Tuning a helical minibinder against a DjlA domain protein

The target is a gammaproteobacterial protein containing the N-terminal domain of the co-chaperone DjlA. The site is a broad, mostly helical surface, with hydrophobic side chains interspersed among charged ones.

Target sequence: MLKRLAERLNRTLAGNTAQSDTPEQREHAIRIATAVLMVDVARADNDFQEAEFELLIELIRKHFDLSTEEANQLTNAADEKAEAMVEVHQFTRQLHNSLSEDEKVRVIDLLWKVAYADGRLSKYEDSLVLKISDLLYVNRAKVMRLKDDAGRST

The starting binder has 74 residues in two helices: NNPKENAIIIIIVIFLIFLHMIKKKIRKYLRLMRKTKDKEEREEYKDIIQKLFRLIREVVRIFLELIERVRRRQ

This is the structural model for those sequences.
């Protein structure tokens, strides 16, 4: 399951970016890959109802400025069951060694920004970001500063 | 063999965590958009979803940068 999602993400990202010769072409490829991945995750989610999925597709089309053909690619993607809770504990040491300090800080900053995207922070989101920061061995004072920054940015 | 595969798995785990959080918030606000009759509330919910779209785009960019760094180690 995780391996199949990883392969699909890699194919989608590599296929869309491998032919990019200019910065503008690369940004377009990232935009398309992002849209495809969002649809794949939503389609695999049993909690998304058909009407919610259709609204999501329309919002994606408009936000990412997709052509009709690009939008059709989103609706024709294969069904995959990708909803699995990943147990991150077993990767603790390997997780720390795989990212630079700057990369760890960027990840934590984005996690807080996602958690605060609607101006609210649930206990689940708070706990999850803190757990990830522990696995990355990021200084807790820095983690909390990033949290405060994201909360103020609304 | 194991170091590169482990690095890729870890990057994917981080990406899945982002997708899980973003998906839950997007679904919440899609549902609210369908239920509300108030034009201002609907626009507010749409703005939150658009902010989440911008955030997931940044996540995808970081994910690509991490994968490219692993690949450049050859």
């Amino acid at each position: 399951m995780l391996k199949r999602l990883a392969e699909r993400l890699n194919r989608t990202l590599a296929g869309n970016t491998a032919q990019s010769d200019t910065p503008e072409q690369r940004e377009h490829a990232i935009r398309i890959a992002t849209a495809v991945l969002m649809v794949d995750v939503a389609r695999a989610d049993n909690d998304f109802q058909e009407a919610e999925f259709e609204l999501l597709i329309e919002l994606i089309r408009k936000h990412f400025d997709l052509s009709t053909e690009e939008a059709n690619q989103l609706t024709n993607a294969a069904d995959e069951k990708a909803e699995a809770m990943v147990e991150v504990h077993q990767f603790t040491r390997q997780l720390h060694n795989s990212l630079s300090e700057d990369e760890k800080v960027r990840v934590i900053d984005l996690l807080w920004k996602v958690a605060y995207a609607d101006g609210r922070l649930s206990k689940y989101e708070d706990s999850l970001v803190l757990k990830i920061s522990d696995l990355l061995y990021v200084n807790r004072a820095k983690v909390m500063r990033l949290k405060d920054d994201a909360g103020r940015s609304t | 063999n194991n170091p590169k595969e482990n690095a890729i798995i870890i990057i994917i785990v981080i990406f899945l965590i982002f997708l899980h959080m973003i998906k839950k918030k997007i679904r919440k606000y899609l549902r609210l958009m369908r239920k509300t009759k108030d034009k201002e509330e609907r626009e507010e919910y749409k703005d939150i979803i658009q902010k989440l779209f911008r955030l997931i785009r940044e996540v995808v960019r970081i994910f690509l940068e991490l994968i490219e760094r692993v690949r450049r180690r050859q």

All structures here are models, and each effect on binding comes from a calculation on the interface, with no experiment behind it. Each round makes swaps in the best binder so far, the parent, and is compared with it.

Round 1 introduces K24P, L64I and E65F, and predicted affinity decreases. I64 reaches more of the target, adding T17 and I30 to L13, but F65 gives up the salt bridge to target R106. Proline, lacking a backbone NH, may also strain the first helix. The starting design remains the parent.

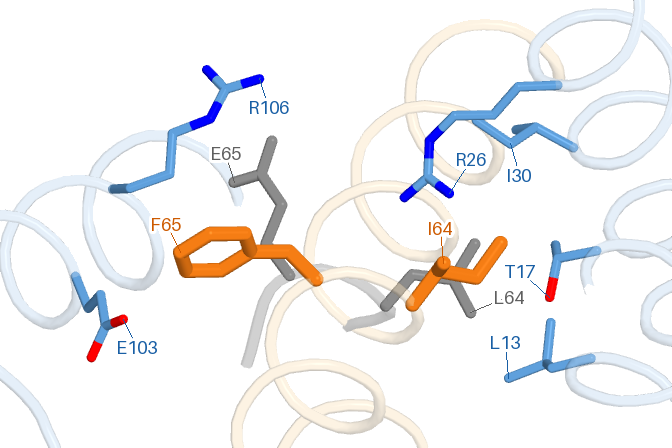
L64I and E65F near target L13, T17, I30 and R106, with old side chains gray, new ones orange and target residues blue. Only one of the repeated predictions is pictured each time, with dashes for its possible hydrogen bonds; the text follows the consensus of the predictions, so the two can differ.

With A7G, I22E and R27Y in round 2, predicted affinity decreases sharply. The complex cannot be modelled reliably, so there are no new contacts to read. Previously I22 lay against target V114, and R27 against target D47 and F48. A charge on that hydrophobic surface and a helix-weakening glycine are plausible liabilities.

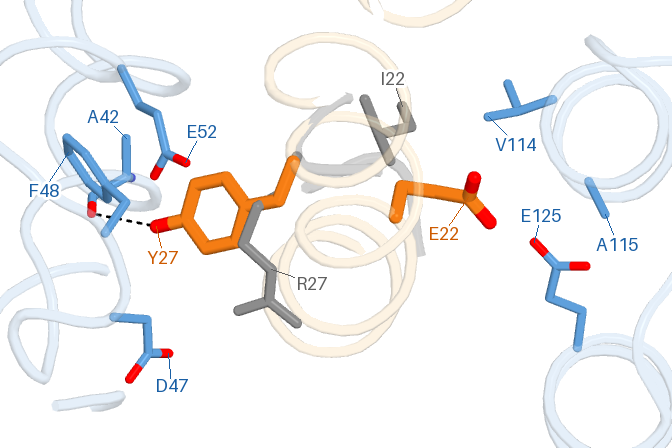
R27Y and I22E with target D47, F48, E52 and V114.

Round 3 brings L16Q, K46R and R71K, and predicted affinity increases. Q16 keeps target L2 but leaves L5, R46 rests on target L59 as the lysine did, and K71 newly grazes target N10 and L13. These small shifts do not explain the gain. All three swaps pass into the new parent.

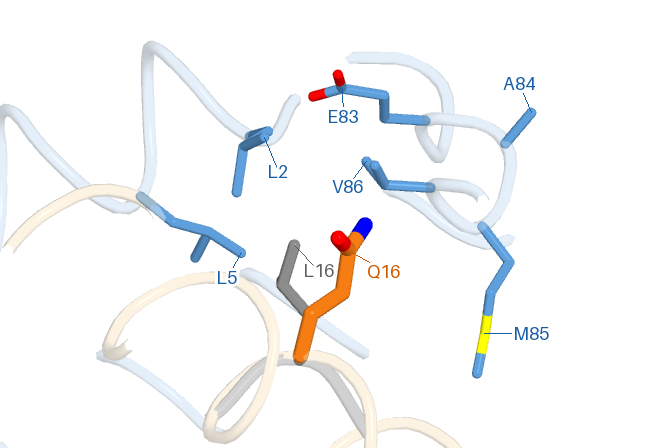
L16Q with target L2, L5 and M85.

A7L, F18T and I49E, in round 4, produce a large decrease in predicted affinity. F18 spanned target V107, L110, L111 and V114, whereas the small, polar threonine reaches only the last two. E49 largely loses the isoleucine's packing on target L59. These losses probably outweigh L7's new contact with target L95.

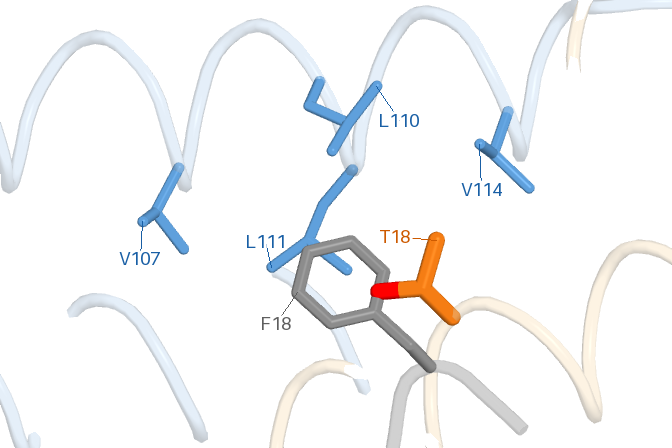
F18T with target V107, L110, L111 and V114.

Round 5 pairs I10A with R27K, and predicted affinity increases. Alanine still meets target F91, Q94 and L95, so isoleucine's bulk seems unnecessary. Where R27 hydrogen-bonded to the backbone of target D47, K27 forms salt bridges with target D45 and D47, and binder R31 gains one to D47. Better charge pairing with this acidic loop may be the benefit. Both swaps are kept.

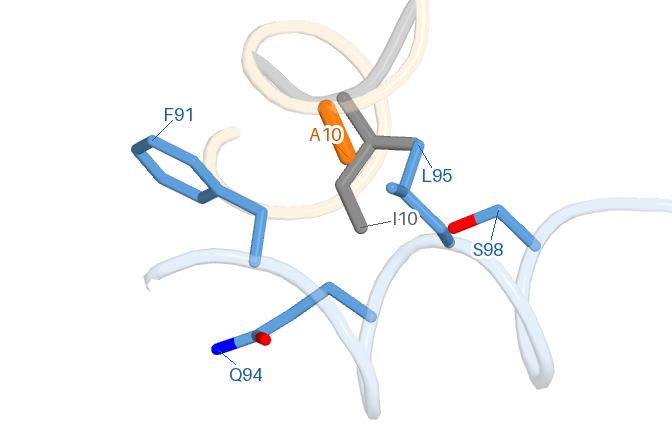
I10A with target F91, Q94, L95 and S98.

After F18I and L30F in round 6, predicted affinity decreases. I18 retains only target L111 from the ring's patch. F30 trades target F48 for E52 and L59, while neighboring binder R31 loses its salt bridge to target D47. Either disturbance could be responsible.

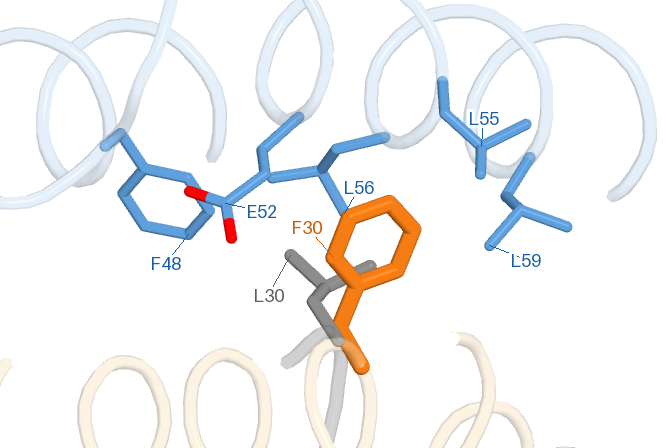
L30F with target F48, E52, L55, L56 and L59.

Round 7 combines I26L, I62F and L66A, leaving predicted affinity essentially unchanged. Position 26 stays marginal. F62 adds target E103 and V107 to R106 and L110, while A66 withdraws from target L99 and E103, so gain and loss may cancel. Binder E58 takes over from E65 in pairing with target R106. The parent stays.

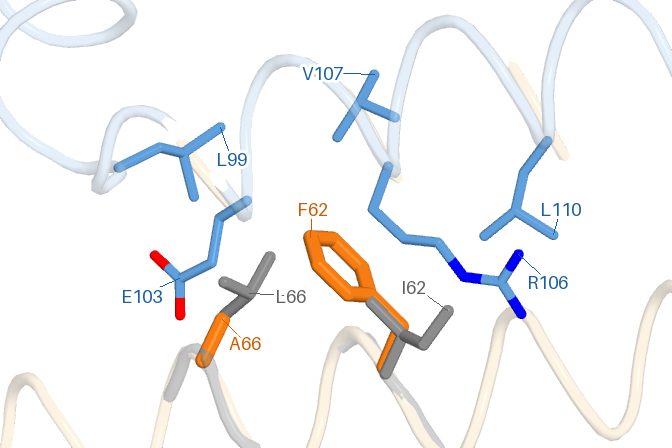
I62F and L66A with target L99, E103, R106, V107 and L110.

F53Y and L64V follow in round 8, and predicted affinity decreases. F53 sat among target M38, L56, L59, I60, H63 and F64. Tyrosine keeps all but F64, yet brings a hydroxyl into largely nonpolar surroundings, which may be costly. The shorter V64 holds target L13 but loses L9 and T12, which the leucine reaches in this parent.

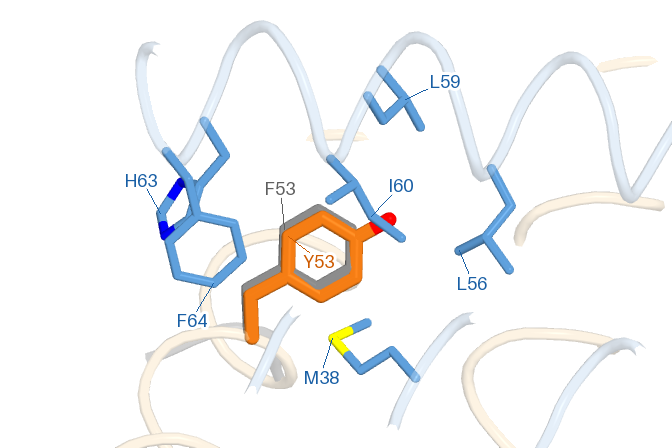
F53Y with target M38, L56, L59, I60, H63 and F64.

Round 9 tries L52M and F53G, and predicted affinity decreases steeply. M52 meets target A117 just as leucine did. Glycine, however, vacates the pocket that held F53, only brushing target T34 and F64. An empty pocket and a more flexible helix are the likeliest causes.

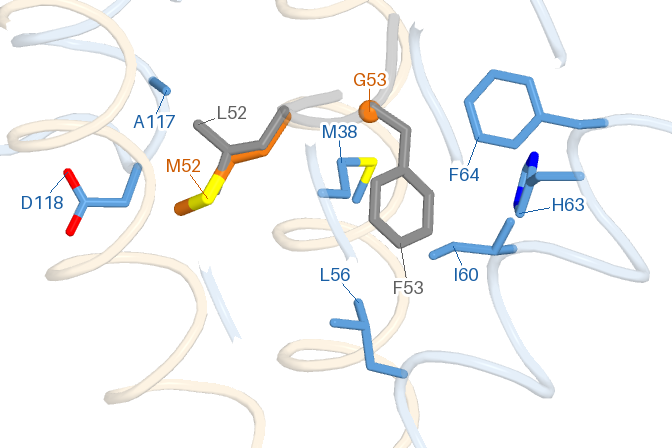
F53G and L52M with target M38, L56, I60, F64 and A117.

K27N, R31H and K51F make up round 10, and the decrease in predicted affinity is large. N27 still lies on target F48 but cannot form salt bridges with D45 and D47. H31 replaces arginine's salt bridges to target D47 and E52 with a hydrogen bond to E52. F51 stays on target A117. Losing positive charge opposite these acids probably matters most.

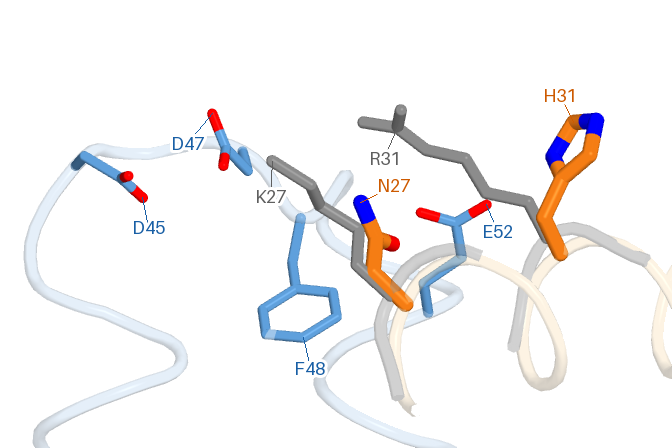
K27N and R31H with target D45, D47, F48 and E52.

In round 11, R61M, L64M and E65Q go in, and predicted affinity decreases. M61 keeps target I30 but loses the salt bridge to E27, and Q65 reduces the salt bridge with target R106 to a hydrogen bond. M64 keeps only target L13. Each swap gives something up, so the cost cannot be assigned to one.

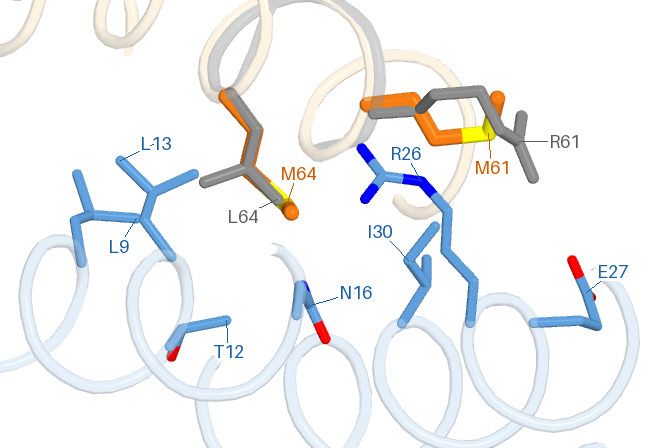
L64M and R61M with target L9, T12, L13, E27 and I30.

Round 12 makes L52D and E65N, and predicted affinity decreases. The short, charged D52 hardly reaches target A117, where leucine packed. N65 hydrogen-bonds to target R26 instead of pairing with R106. Every replacement of E65 has accompanied a decrease, which suggests, without isolating it, that an acid facing R106 is useful.

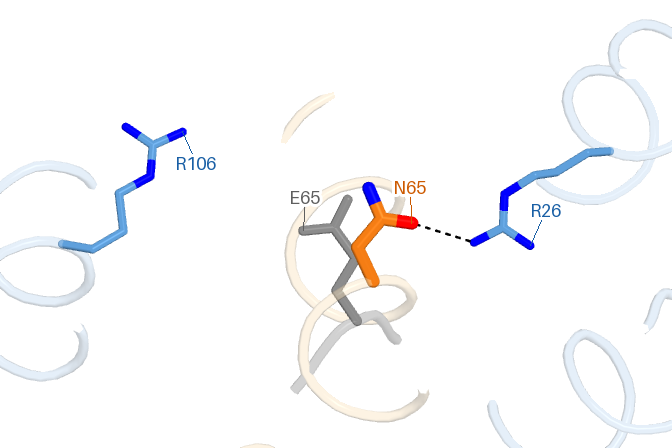
E65N with target R26 and R106.

V60T and L64Y, in round 13, leave predicted affinity about level. T60 turns a packing contact with target T34 into a hydrogen bond and packs against target I30. Y64 leaves target L9, T12 and L13 for T17 and R26. The new contacts may offset the old, so leucine at 64 looks replaceable in this combination. Neither swap is kept.

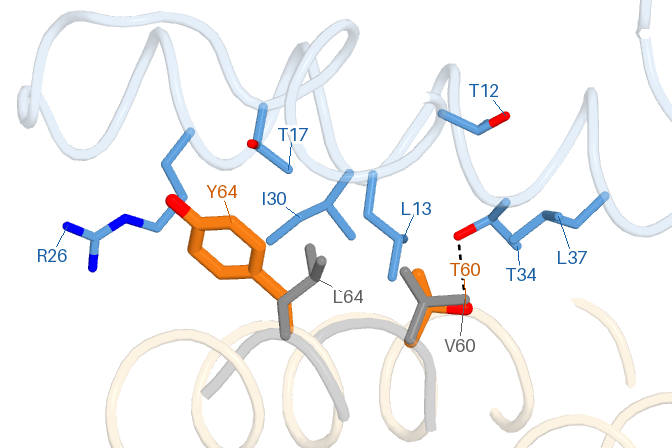
L64Y and V60T with target L13, T17, R26, I30 and T34.

Round 14 introduces I14L, R57E and V59I, and predicted affinity increases. L14 adds target V107 to L95, and the larger I59 settles onto target L110, which valine only grazed. E57 exchanges a salt bridge with target E27 for a like-charge approach, though it also removes a positive charge beside target R31. Improved packing plausibly drives the gain, and all three are carried forward.

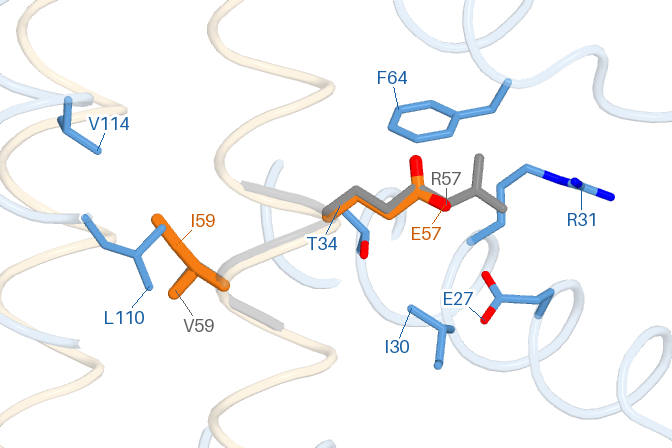
R57E and V59I with target E27, R31, L110 and V114.

With F15E, I17T and H20Q in round 15, predicted affinity decreases. F15 packed against target L9 and L37, and I17 against target V88 and I132; their polar replacements make only glancing contacts. Q20 stays on target M85 like the histidine, so lost hydrophobic packing is the likelier explanation.

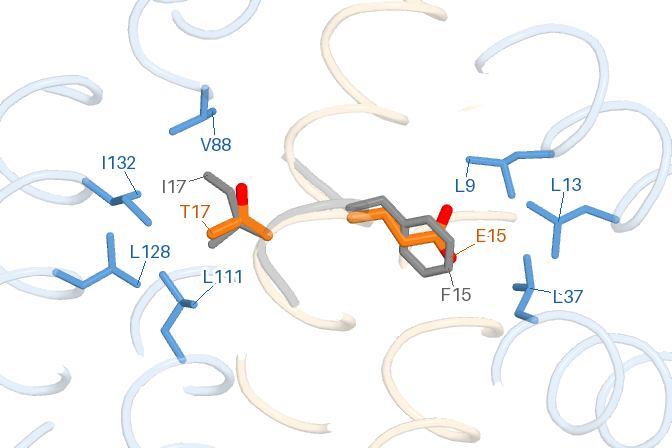
I17T and F15E with target L9, L37, V88 and I132.

Round 16 tests I17T with F18M and L64A, and predicted affinity decreases. T17 moves from target V88 and I132 to L128, and A64 loses target L9. M18 holds target L110 and L111 but misses V107 and V114. Like threonine and isoleucine, methionine apparently cannot cover the patch as the ring does.

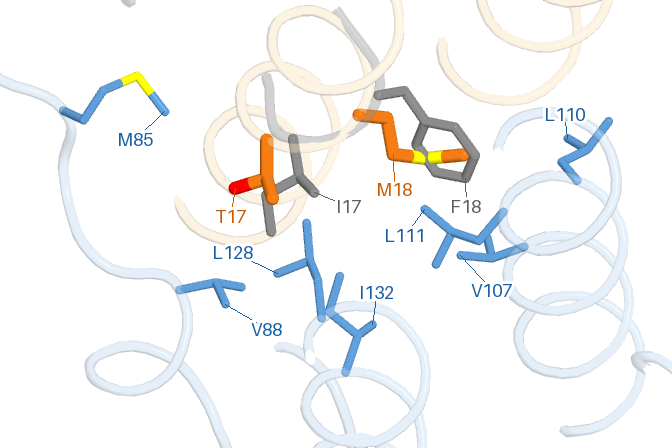
F18M and I17T with target V88, V107, L110, L111 and I132.

Round 17 brings M21W, I22F and I62D, and predicted affinity decreases. W21 adds target L111, E125 and V129 to methionine's contacts, and F22 stays on target V114. D62 forms a salt bridge with target R106 but abandons L110, while binder E65 loses R106 and binder F18 loses target V107. Crowding or lost packing at 62 may outweigh the added contacts.

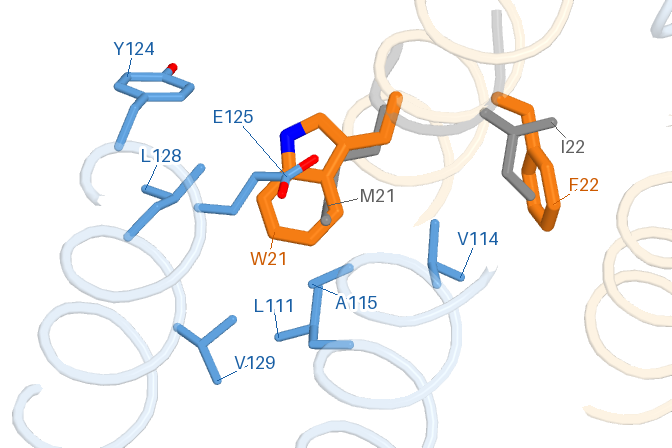
M21W and I22F with target L111, V114, A115, E125 and V129.

The best design overall is the parent from round 14, carrying I10A, I14L, L16Q, R27K, K46R, R57E, V59I and R71K. Its interface is confidently modelled, and its predicted affinity shows a large increase over the start.

Final sequence: NNPKENAIIAIIVLFQIFLHMIKKKIKKYLRLMRKTKDKEEREEYRDIIQKLFRLIEEIVRIFLELIERVKRRQ

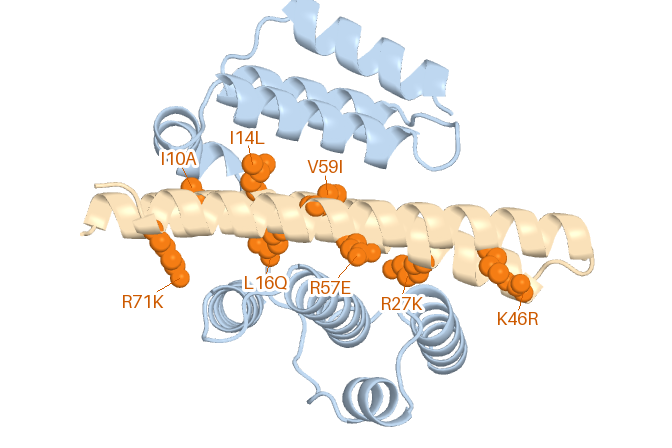
The final complex, with the target pale blue, the binder pale orange and side chains changed from the start as orange spheres.

Since swaps always came in groups, individual preferences are inferences. The predictions favor a hydrophobic core with phenylalanine at binder 18, across target V107, L110, L111 and V114, and at binder 53, in the pocket around target M38, L56 and F64. Binder F15, I17, I22, I49, L52 and I62 appear best kept nonpolar, while leucine at 14 and isoleucine at 59 extend the packing. Alanine suffices at 10.

Around that core, the predictions favor positive charges at binder 27 and 31, facing target D45, D47 and E52, and an acid near target R106, as binder E65 supplies. They argue against shrinking the two anchoring rings, putting polar groups on hydrophobic patches, neutralizing the charges opposite the acidic loop, and placing glycine or proline within the helices. Extra bulk or additional contacts alone do not reliably increase predicted affinity.